Client: My target is an acyl carrier protein from Planctomycetota. The site mixes exposed hydrophobic side chains with many carboxylates, so a binder has to cover greasy surface without stranding charges away from water. The target sequence is: MAIPSQEEIFDKVREALVDALGVDEDEVTPTATLRGDLDAESIDFLDIVFRLEKAFDIKIERGELIPMDVLEDASYVSDGKVNAAGISKLKERMPFADLSGFEADPNVQNLGNQLTVQDMCNFVEYKLKKA

My starting nanobody is: QWQLVESGGGLVQAGGSLRLSCTASGFISSLRYIGWYRQTAGNEREWVAFIFSEGEIVYADSVKGRFTISRDNAKNTVYLQMNSLKPEDTAVYYCAAKPKDNGAPYHWGQGTPVTVSS

Backbone model:
């Protein structure tokens, strides 16, 4: 099956975010953060995932977007900060995300707060290429 | 203006049960979703159980099989039946809802404390 263009992916992701979060379309820019700029709550991520699965006919497993098992593992996290081994593991689990900002200040709480609309588009493209 | 009022919290022994109620000032059918978060000391709030507008119900893994969320549209009330309670269920439980209207704010109740003693 043909993979949609980046523009088609963005349009469908934007629609899912508007529907899930109740934001305006022009608030949904590539650099907008889901939590900071679009006011997503944790339950909203579940709704967003459901809408993306439907829109792209994909299956998203728990931990694929944010690997909480890594963030909760004491071998990777000390005093709320992810160590070098943990960052390496996150890069393996999240090849779709730009973690350079997170690497500069690897506070566990920052990972989910840094997810942007573009990261969501990259995640969808990543899932579609794996299918 | 939406208001959410929780009740039913309290002190209970492990293995016991409590039923939380959340009464909304408006029709719950006009909400995108309504449900429960909880917050333990020193931690961020975590979602517990939610009913989505299309009828879908979701539970956090930590409560699945023990907690049941339900709604009574005539009373504009959502219930959380909490069975087989554990000390780790001790938290302040918040009712939370999001209206269907675009741009409408997310609403929170004042919270109802639940303490589960060992």
């Amino acid at each position: 099956m043909a993979i949609p263009s980046q523009e088609e992916i963005f349009d469908k992701v934007r629609e899912a975010l508007v529907d899930a979060l109740g934001v305006d379309e022009d608030e949904v820019t590539p650099t907008a953060t889901l939590r900071g700029d679009l006011d997503a709550e944790s339950i909203d991520f579940l709704d967003i995932v459901f809408r993306l699965e439907k829109a792209f006919d994909i299956k998203i497993e728990r931990g694929e977007l944010i690997p909480m098992d890594v963030l909760e593992d004491a071998s990777y996290v000390s005093d709320g900060k992810v160590n070098a081994a943990g960052i390496s593991k996150l890069k393996e689990r999240m090849p779709f995300a730009d973690l350079s900002g997170f690497e500069a200040d690897p506070n566990v709480q920052n990972l989910g707060n840094q997810l942007t609309v573009q990261d969501m588009c990259n995640f969808v493209e990543y899932k579609l290429k794996k299918a | 203006q939406w208001q959410l009022v929780e009740s039913g919290g309290g002190l209970v022994q492990a293995g016991g049960s409590l039923r939380l109620s959340c009464t909304a000032s408006g029709f719950i059918s006009s909400l995108r979703y309504i449900g429960w978060y909880r917050q333990t000391a020193g931690n961020e709030r975590e979602w517990v159980a939610f009913i989505f507008s299309e009828g879908e119900i979701v539970y956090a893994d930590s409560v699945k099989g023990r907690f049941t969320i339900s709604r009574d549209n005539a009373k504009n009330t959502v219930y959380l039946q909490m069975n087989s309670l554990k000390p780790e269920d001790t938290a302040v439980y918040y009712c939370a809802a999001k209206p269907k209207d675009n741009g409408a704010p997310y609403h929170w109740g004042q919270g109802t404390p639940v303490t589960v003693s060992s």

Consultant: Residues are numbered sequentially along each chain, not by an antibody scheme. All structures and effects on binding here are computed, and none has been tested experimentally.

Client: Trial 1 is F50W+Y106N. Is this variant predicted to bind less well than the starting design?

Consultant: Yes, less well. The binder's Phe50, in CDR2, rests against target Ile43, and its Tyr106, in CDR3, against target Glu41. The variant cannot be placed reliably, so its contacts are unknown. Tryptophan may be too bulky or asparagine too small, but their effects cannot be separated.

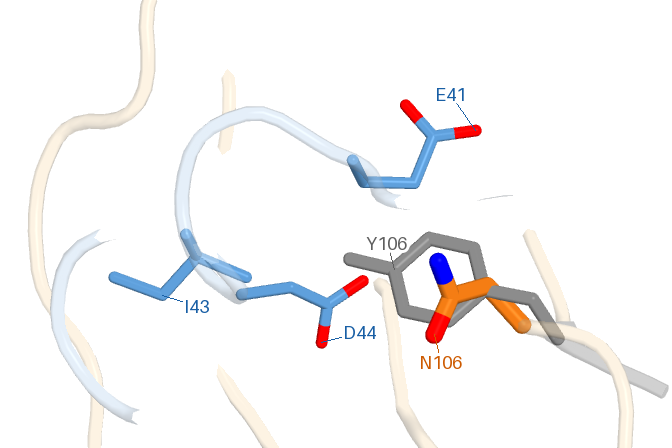
Y106N laid onto the earlier pose near target Glu41, Ile43 and Asp44, with the old side chain gray, the new one orange and target residues blue. In every panel, a dashed line is a polar contact in that particular model; a bond that most other predictions lack is treated as absent in the text.

Client: If we introduce R32Q+Y106R in trial 2, should we expect the binder to improve?

Consultant: No, expect no meaningful change. The binder's Arg32, in CDR1, hydrogen-bonds to the backbone of target Asp19 but sits near the target's like-charged Arg51. Glutamine bonds to target Asp47 instead. The new Arg106 forms salt bridges with target Asp39 and Asp44, while binder Lys98 loses its bridge to Asp44. Gains and losses may cancel, and the start remains the running best.

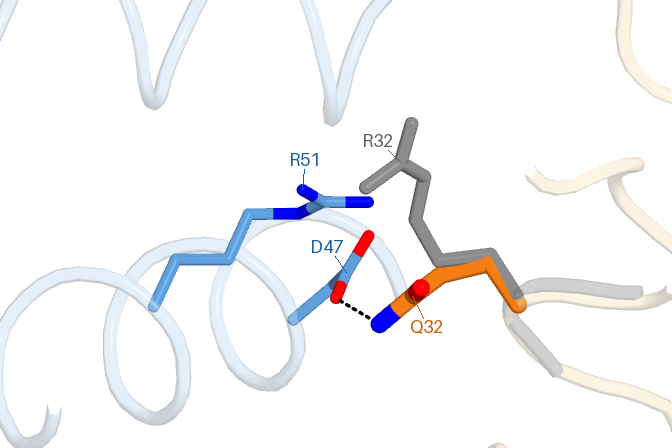
R32Q with target Asp47 and Arg51, the old binder laid onto the new pose.

Client: In trial 3, does G103P weaken predicted binding?

Consultant: No, it looks unaffected. The binder's Gly103, in CDR3, shares a backbone hydrogen bond with target Gly22. Proline, which has no amide hydrogen, only grazes that residue, and binder Val58 loses contact with target Leu46. The backbone bond seems dispensable, but the mutation is not kept.

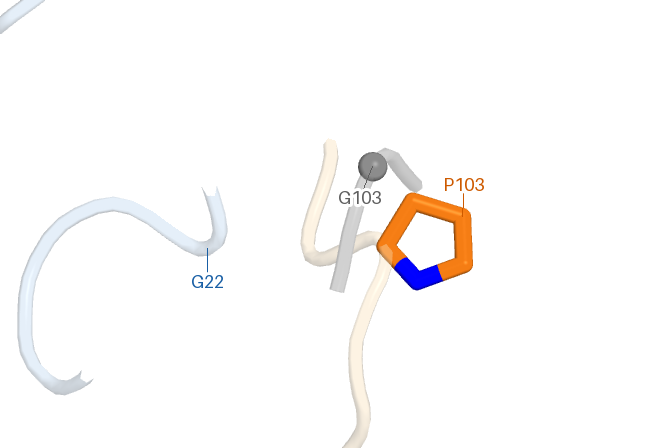
G103P beside target Gly22.

Client: How is trial 4, K98G+N102Y, predicted to fare against the running best?

Consultant: It fares worse. In CDR3, Lys98 touches target Leu21, bonds to its backbone and pairs with target Asp44, while binder Asn102 lies against target Gly22. No dependable pose emerges for the variant. Glycine removes a positive charge and may loosen the loop, though the bulky tyrosine could also be responsible.

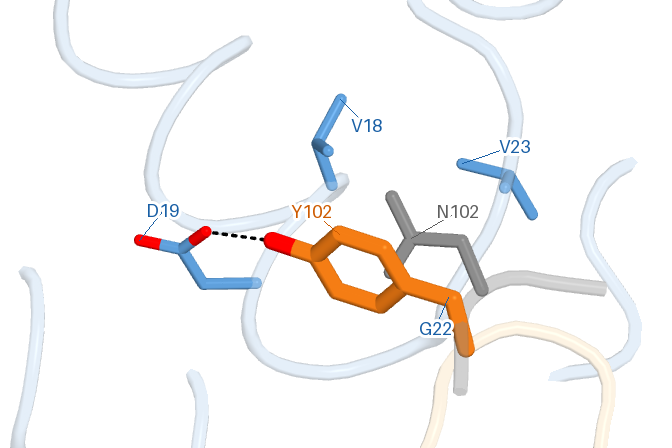
N102Y with target Val18, Asp19, Gly22 and Val23.

Client: Is R32N+F52H+G103L, trial 5, expected to bind less well than the running best?

Consultant: Yes, far less well. The binder's Phe52, in CDR2, covers target Ile43 and Asp47, while its Arg32 and Gly103 hold the target's backbone. A smaller, more polar histidine may cover isoleucine poorly, but with simultaneous mutations and no trustworthy pose, that is only an inference.

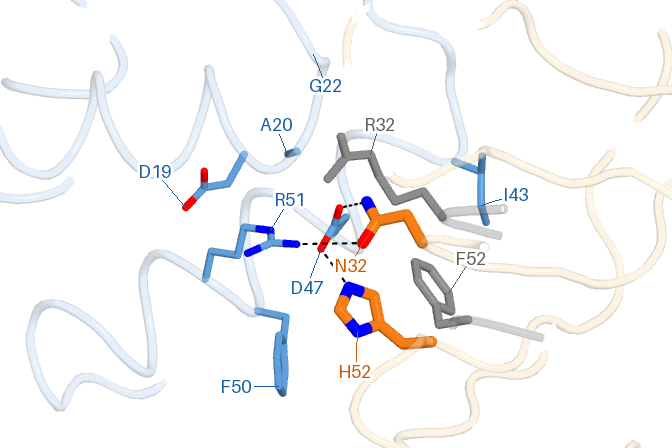
R32N+F52H among target Asp19, Ile43, Asp47, Phe50 and Arg51.

Client: Should we expect an improvement from N102Q+Y106W in trial 6?

Consultant: No, expect a decline. Both mutations enlarge CDR3 side chains, which originally touch target Gly22 and Glu41 respectively. Where the replacements sit is uncertain. A large indole may fit poorly among the target's carboxylates, but this pair does not isolate it.

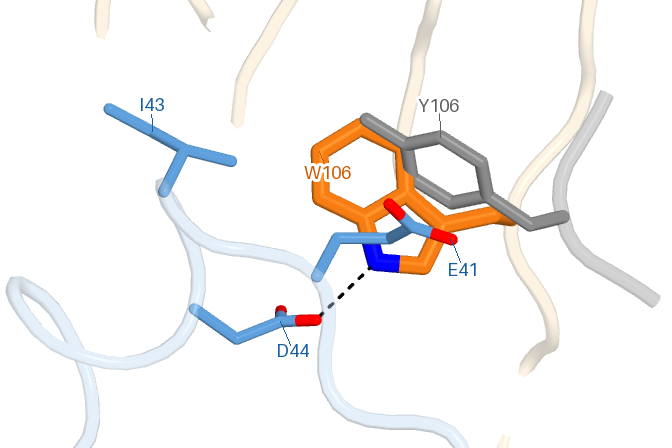
Y106W near target Glu41, Ile43 and Asp44.

Client: Does Y33H+N102Q, trial 7, weaken binding in the model?

Consultant: No, modeled binding looks unaffected. In CDR1, histidine keeps Tyr33's hydrogen bond to target Asp44 but gives up its contact with target Ile43. Binder Gln102 bonds to target Asp24 and the Val23 backbone. Target Asp44 also gains a bond from binder Tyr106 and loses its bridge to binder Lys98. Glutamine being tolerated here casts suspicion on the tryptophan in trial 6. We stay with the start.

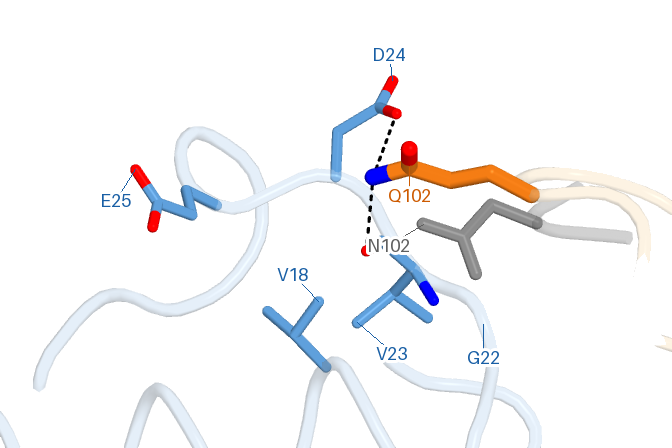
N102Q with target Gly22, Val23, Asp24 and Glu25.

Client: Briefly, what is the prediction for trial 8, F50Y+F52E?

Consultant: It fares far worse. Both binder phenylalanines press on target Ile43, and the variant finds no convincing pose. Glutamate would put a negative charge beside that hydrophobic residue and target Asp47, a plausible penalty. The tyrosine's hydroxyl may also be costly to bury.

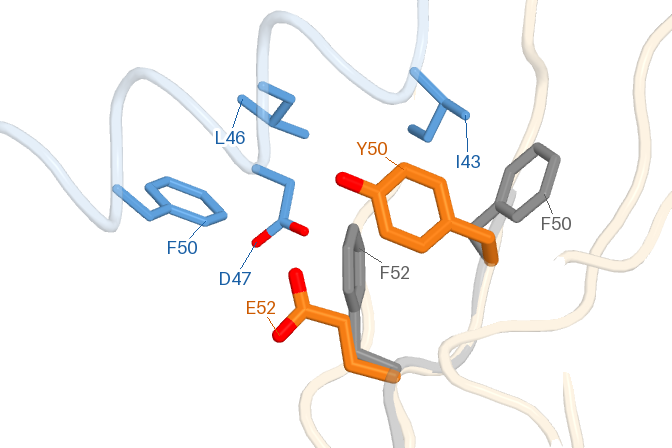
F50Y+F52E laid onto the earlier pose, with target Ile43, Leu46, Asp47 and Phe50.

Client: Is trial 9, F50H+V58F, predicted to bind less well than the running best?

Consultant: Yes, by a large margin. Binder Phe50 meets target Ile43, and binder Val58, also in CDR2, fits against the target's Leu46 and Phe50. The new arrangement is unresolved. Added polarity at one position or added bulk at the other could spoil this hydrophobic fit.

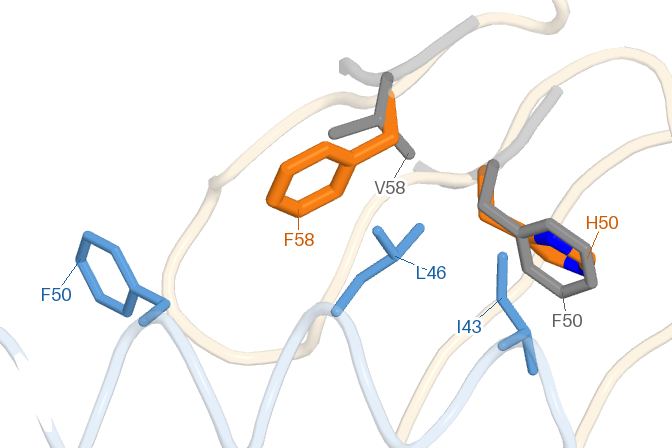
F50H+V58F with target Ile43, Leu46 and Phe50.

Client: If we introduce Y106K in trial 10, should the binder improve?

Consultant: Yes, improvement is expected, and this becomes the running best. Lysine preserves tyrosine's contact with target Glu41 and adds a salt bridge to target Asp44. Binder Arg32 gains a bridge to target Asp47, while binder Lys98 loses its bonds to target Asp44 and the Leu21 backbone. A flexible cation plausibly suits this acidic spot. Yet arginine here, alongside R32Q, brings no gain, so the benefit may depend partly on Arg32.

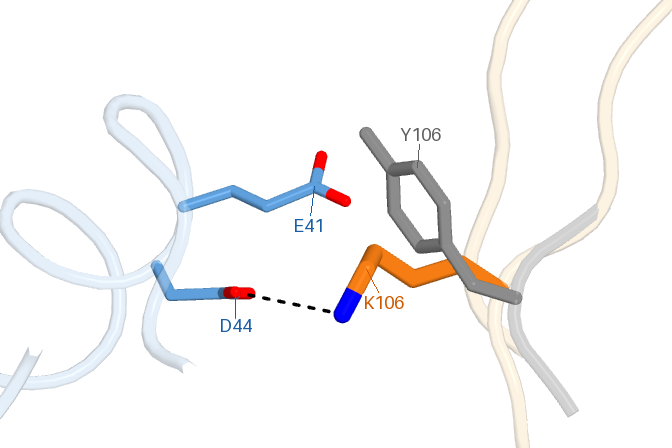
Y106K with target Glu41 and Asp44, the old binder laid onto the new pose.

Client: Does adding E54G+G103P in trial 11 weaken predicted binding?

Consultant: No, it strengthens it, and both mutations carry forward. In CDR2, glycine gives up Glu54's salt bridge to target Lys54, which pairs with binder Glu56 instead. Binder Gly103, by now bonded to the backbone of target Asp19, becomes a proline with no lasting contact. The pose shifts, and binder Arg32 moves from target Asp47 and Arg51 to Asp19 and Ala20. The new residues' contacts do not explain the gain, though altered loop shape might.

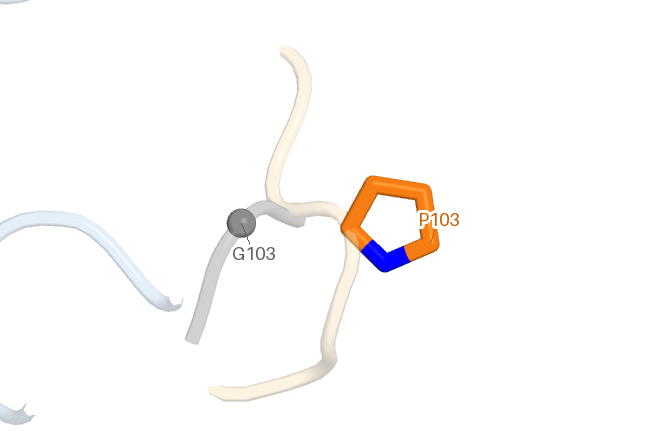
G103P, the old binder laid onto the new pose, with no target residue near enough to draw.

Client: How does E56K+P99R+K106E, trial 12, fare in the predictions?

Consultant: It fares better and becomes the running best. Binder Lys56, in CDR2, stays against target Phe50 but lacks glutamate's bridge to target Lys54. Arg99, in CDR3, finds no steady partner, and binder Glu106 turns a salt bridge with target Glu41 into a meeting of like charges. None of that explains an improvement. However, the pose shifts again: binder Arg32 now bonds to the backbones of target Leu21 and Asp39, and binder Tyr33 loses its bond to target Asp44. The overall rearrangement may outweigh the local costs.

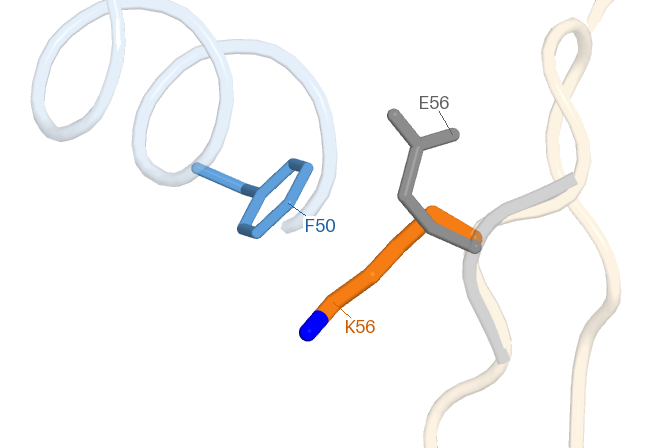
E56K beside target Phe50, the old binder laid onto the new pose.

Client: Is S30R+K56F, trial 13, expected to bind less well than the running best?

Consultant: No, it is predicted to bind better, and both mutations stay. Binder Phe56 keeps the contact with target Phe50 and also lies against target Asp47, while binder Tyr33 gains contact with target Glu41. Position 30, in CDR1, has no consistent contact before or after. Aromatic packing is a reasonable explanation, although arginine could contribute longer-range attraction to this acidic target.

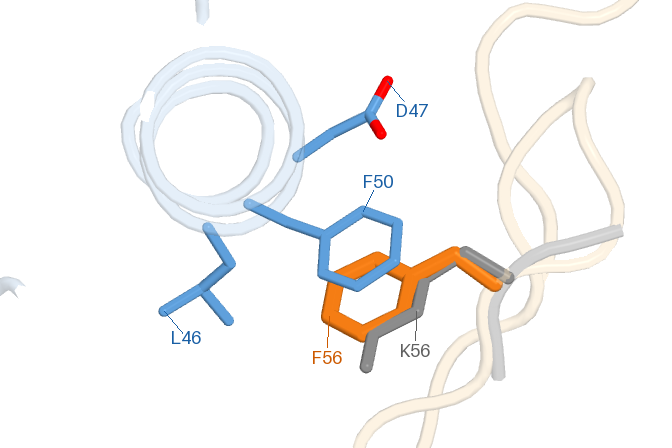
K56F with target Leu46, Asp47 and Phe50.

Client: Should we expect F56E+K100A to improve the binder in trial 14?

Consultant: No, expect a steep decline. Binder Glu56 still touches target Phe50 but leaves Asp47, which may repel it. In CDR3, Lys100 bonds to the backbone of target Asp19 and lies along Leu21 and Gly22, whereas alanine scarcely reaches Leu21. Binder Asn102 also loses target Val23, Asp37 and Leu38. Since earlier running bests tolerate Glu56, the loosened CDR3 may matter considerably, but neither mutation is tried alone.

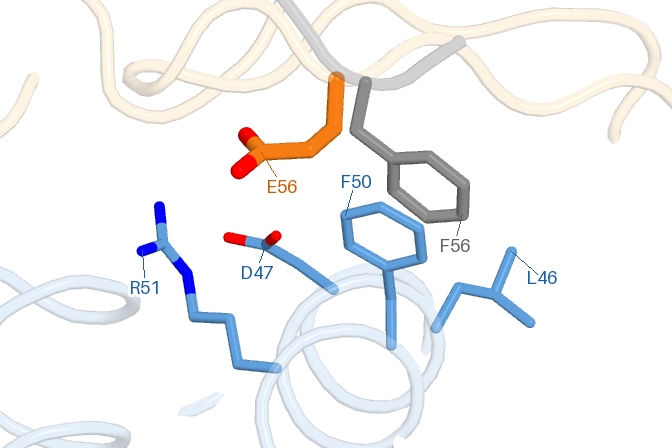
F56E with target Leu46, Asp47, Phe50 and Arg51.

Client: In trial 15, does F56Y weaken predicted binding?

Consultant: No, it looks unaffected. Tyrosine covers target Asp47 and Phe50 just as phenylalanine does, suggesting that the ring does the work and the hydroxyl adds little. The running best keeps Phe56.

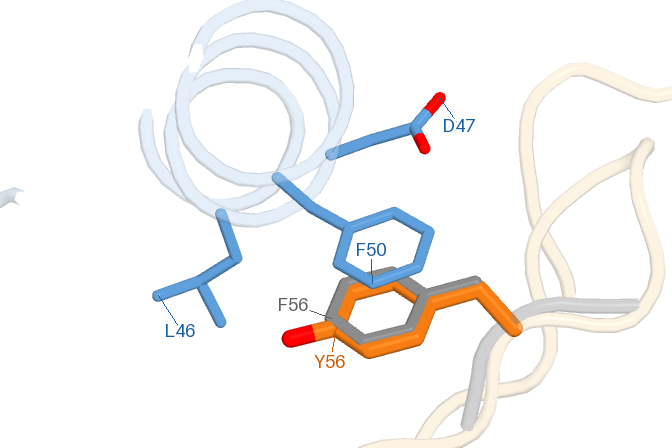
F56Y with target Leu46, Asp47 and Phe50.

Client: Which design comes out best overall?

Consultant: The one from trial 13, predicted to be far better than the start, with a confidently modeled interface. It carries S30R+E54G+E56F+P99R+G103P+Y106E, and its sequence is: QWQLVESGGGLVQAGGSLRLSCTASGFISRLRYIGWYRQTAGNEREWVAFIFSGGFIVYADSVKGRFTISRDNAKNTVYLQMNSLKPEDTAVYYCAAKRKDNPAPEHWGQGTPVTVSS

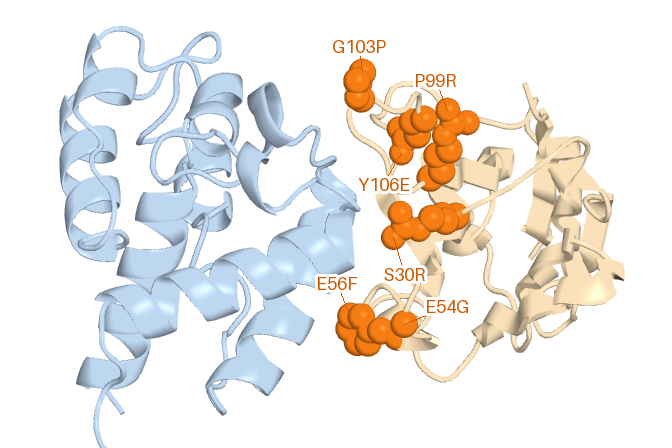
The whole final complex, with the target pale blue, the binder pale orange and side chains that differ from the start as orange spheres.

Client: What does this target want from a binder?

Consultant: The predictions favor a largely aromatic cover over the target's Ile43, Leu46 and Phe50. The binder supplies it with Tyr33, framework Trp47, Phe50, Phe52, a compact Val58, and phenylalanine or tyrosine at 56.

Beside that patch, they favor long cations and hydrogen-bonding groups. Binder Arg32 pairs with target Asp39 and Asp44, and binder Lys98 with target Asp39 and Glu41. The binder's Lys100 and Asn102 hold the target's stretch from Asp19 to Val23, with Asn102 also reaching target Glu27, Asp37 and Leu38.

They disfavor the combinations that put polar or bulkier residues at binder positions 50, 52 and 58, or that strip away its Lys98 or Lys100, though individual blame stays uncertain. Avoid choosing by charge alone: lysine at binder position 106 helps in one pose, yet the best design carries glutamate there in another.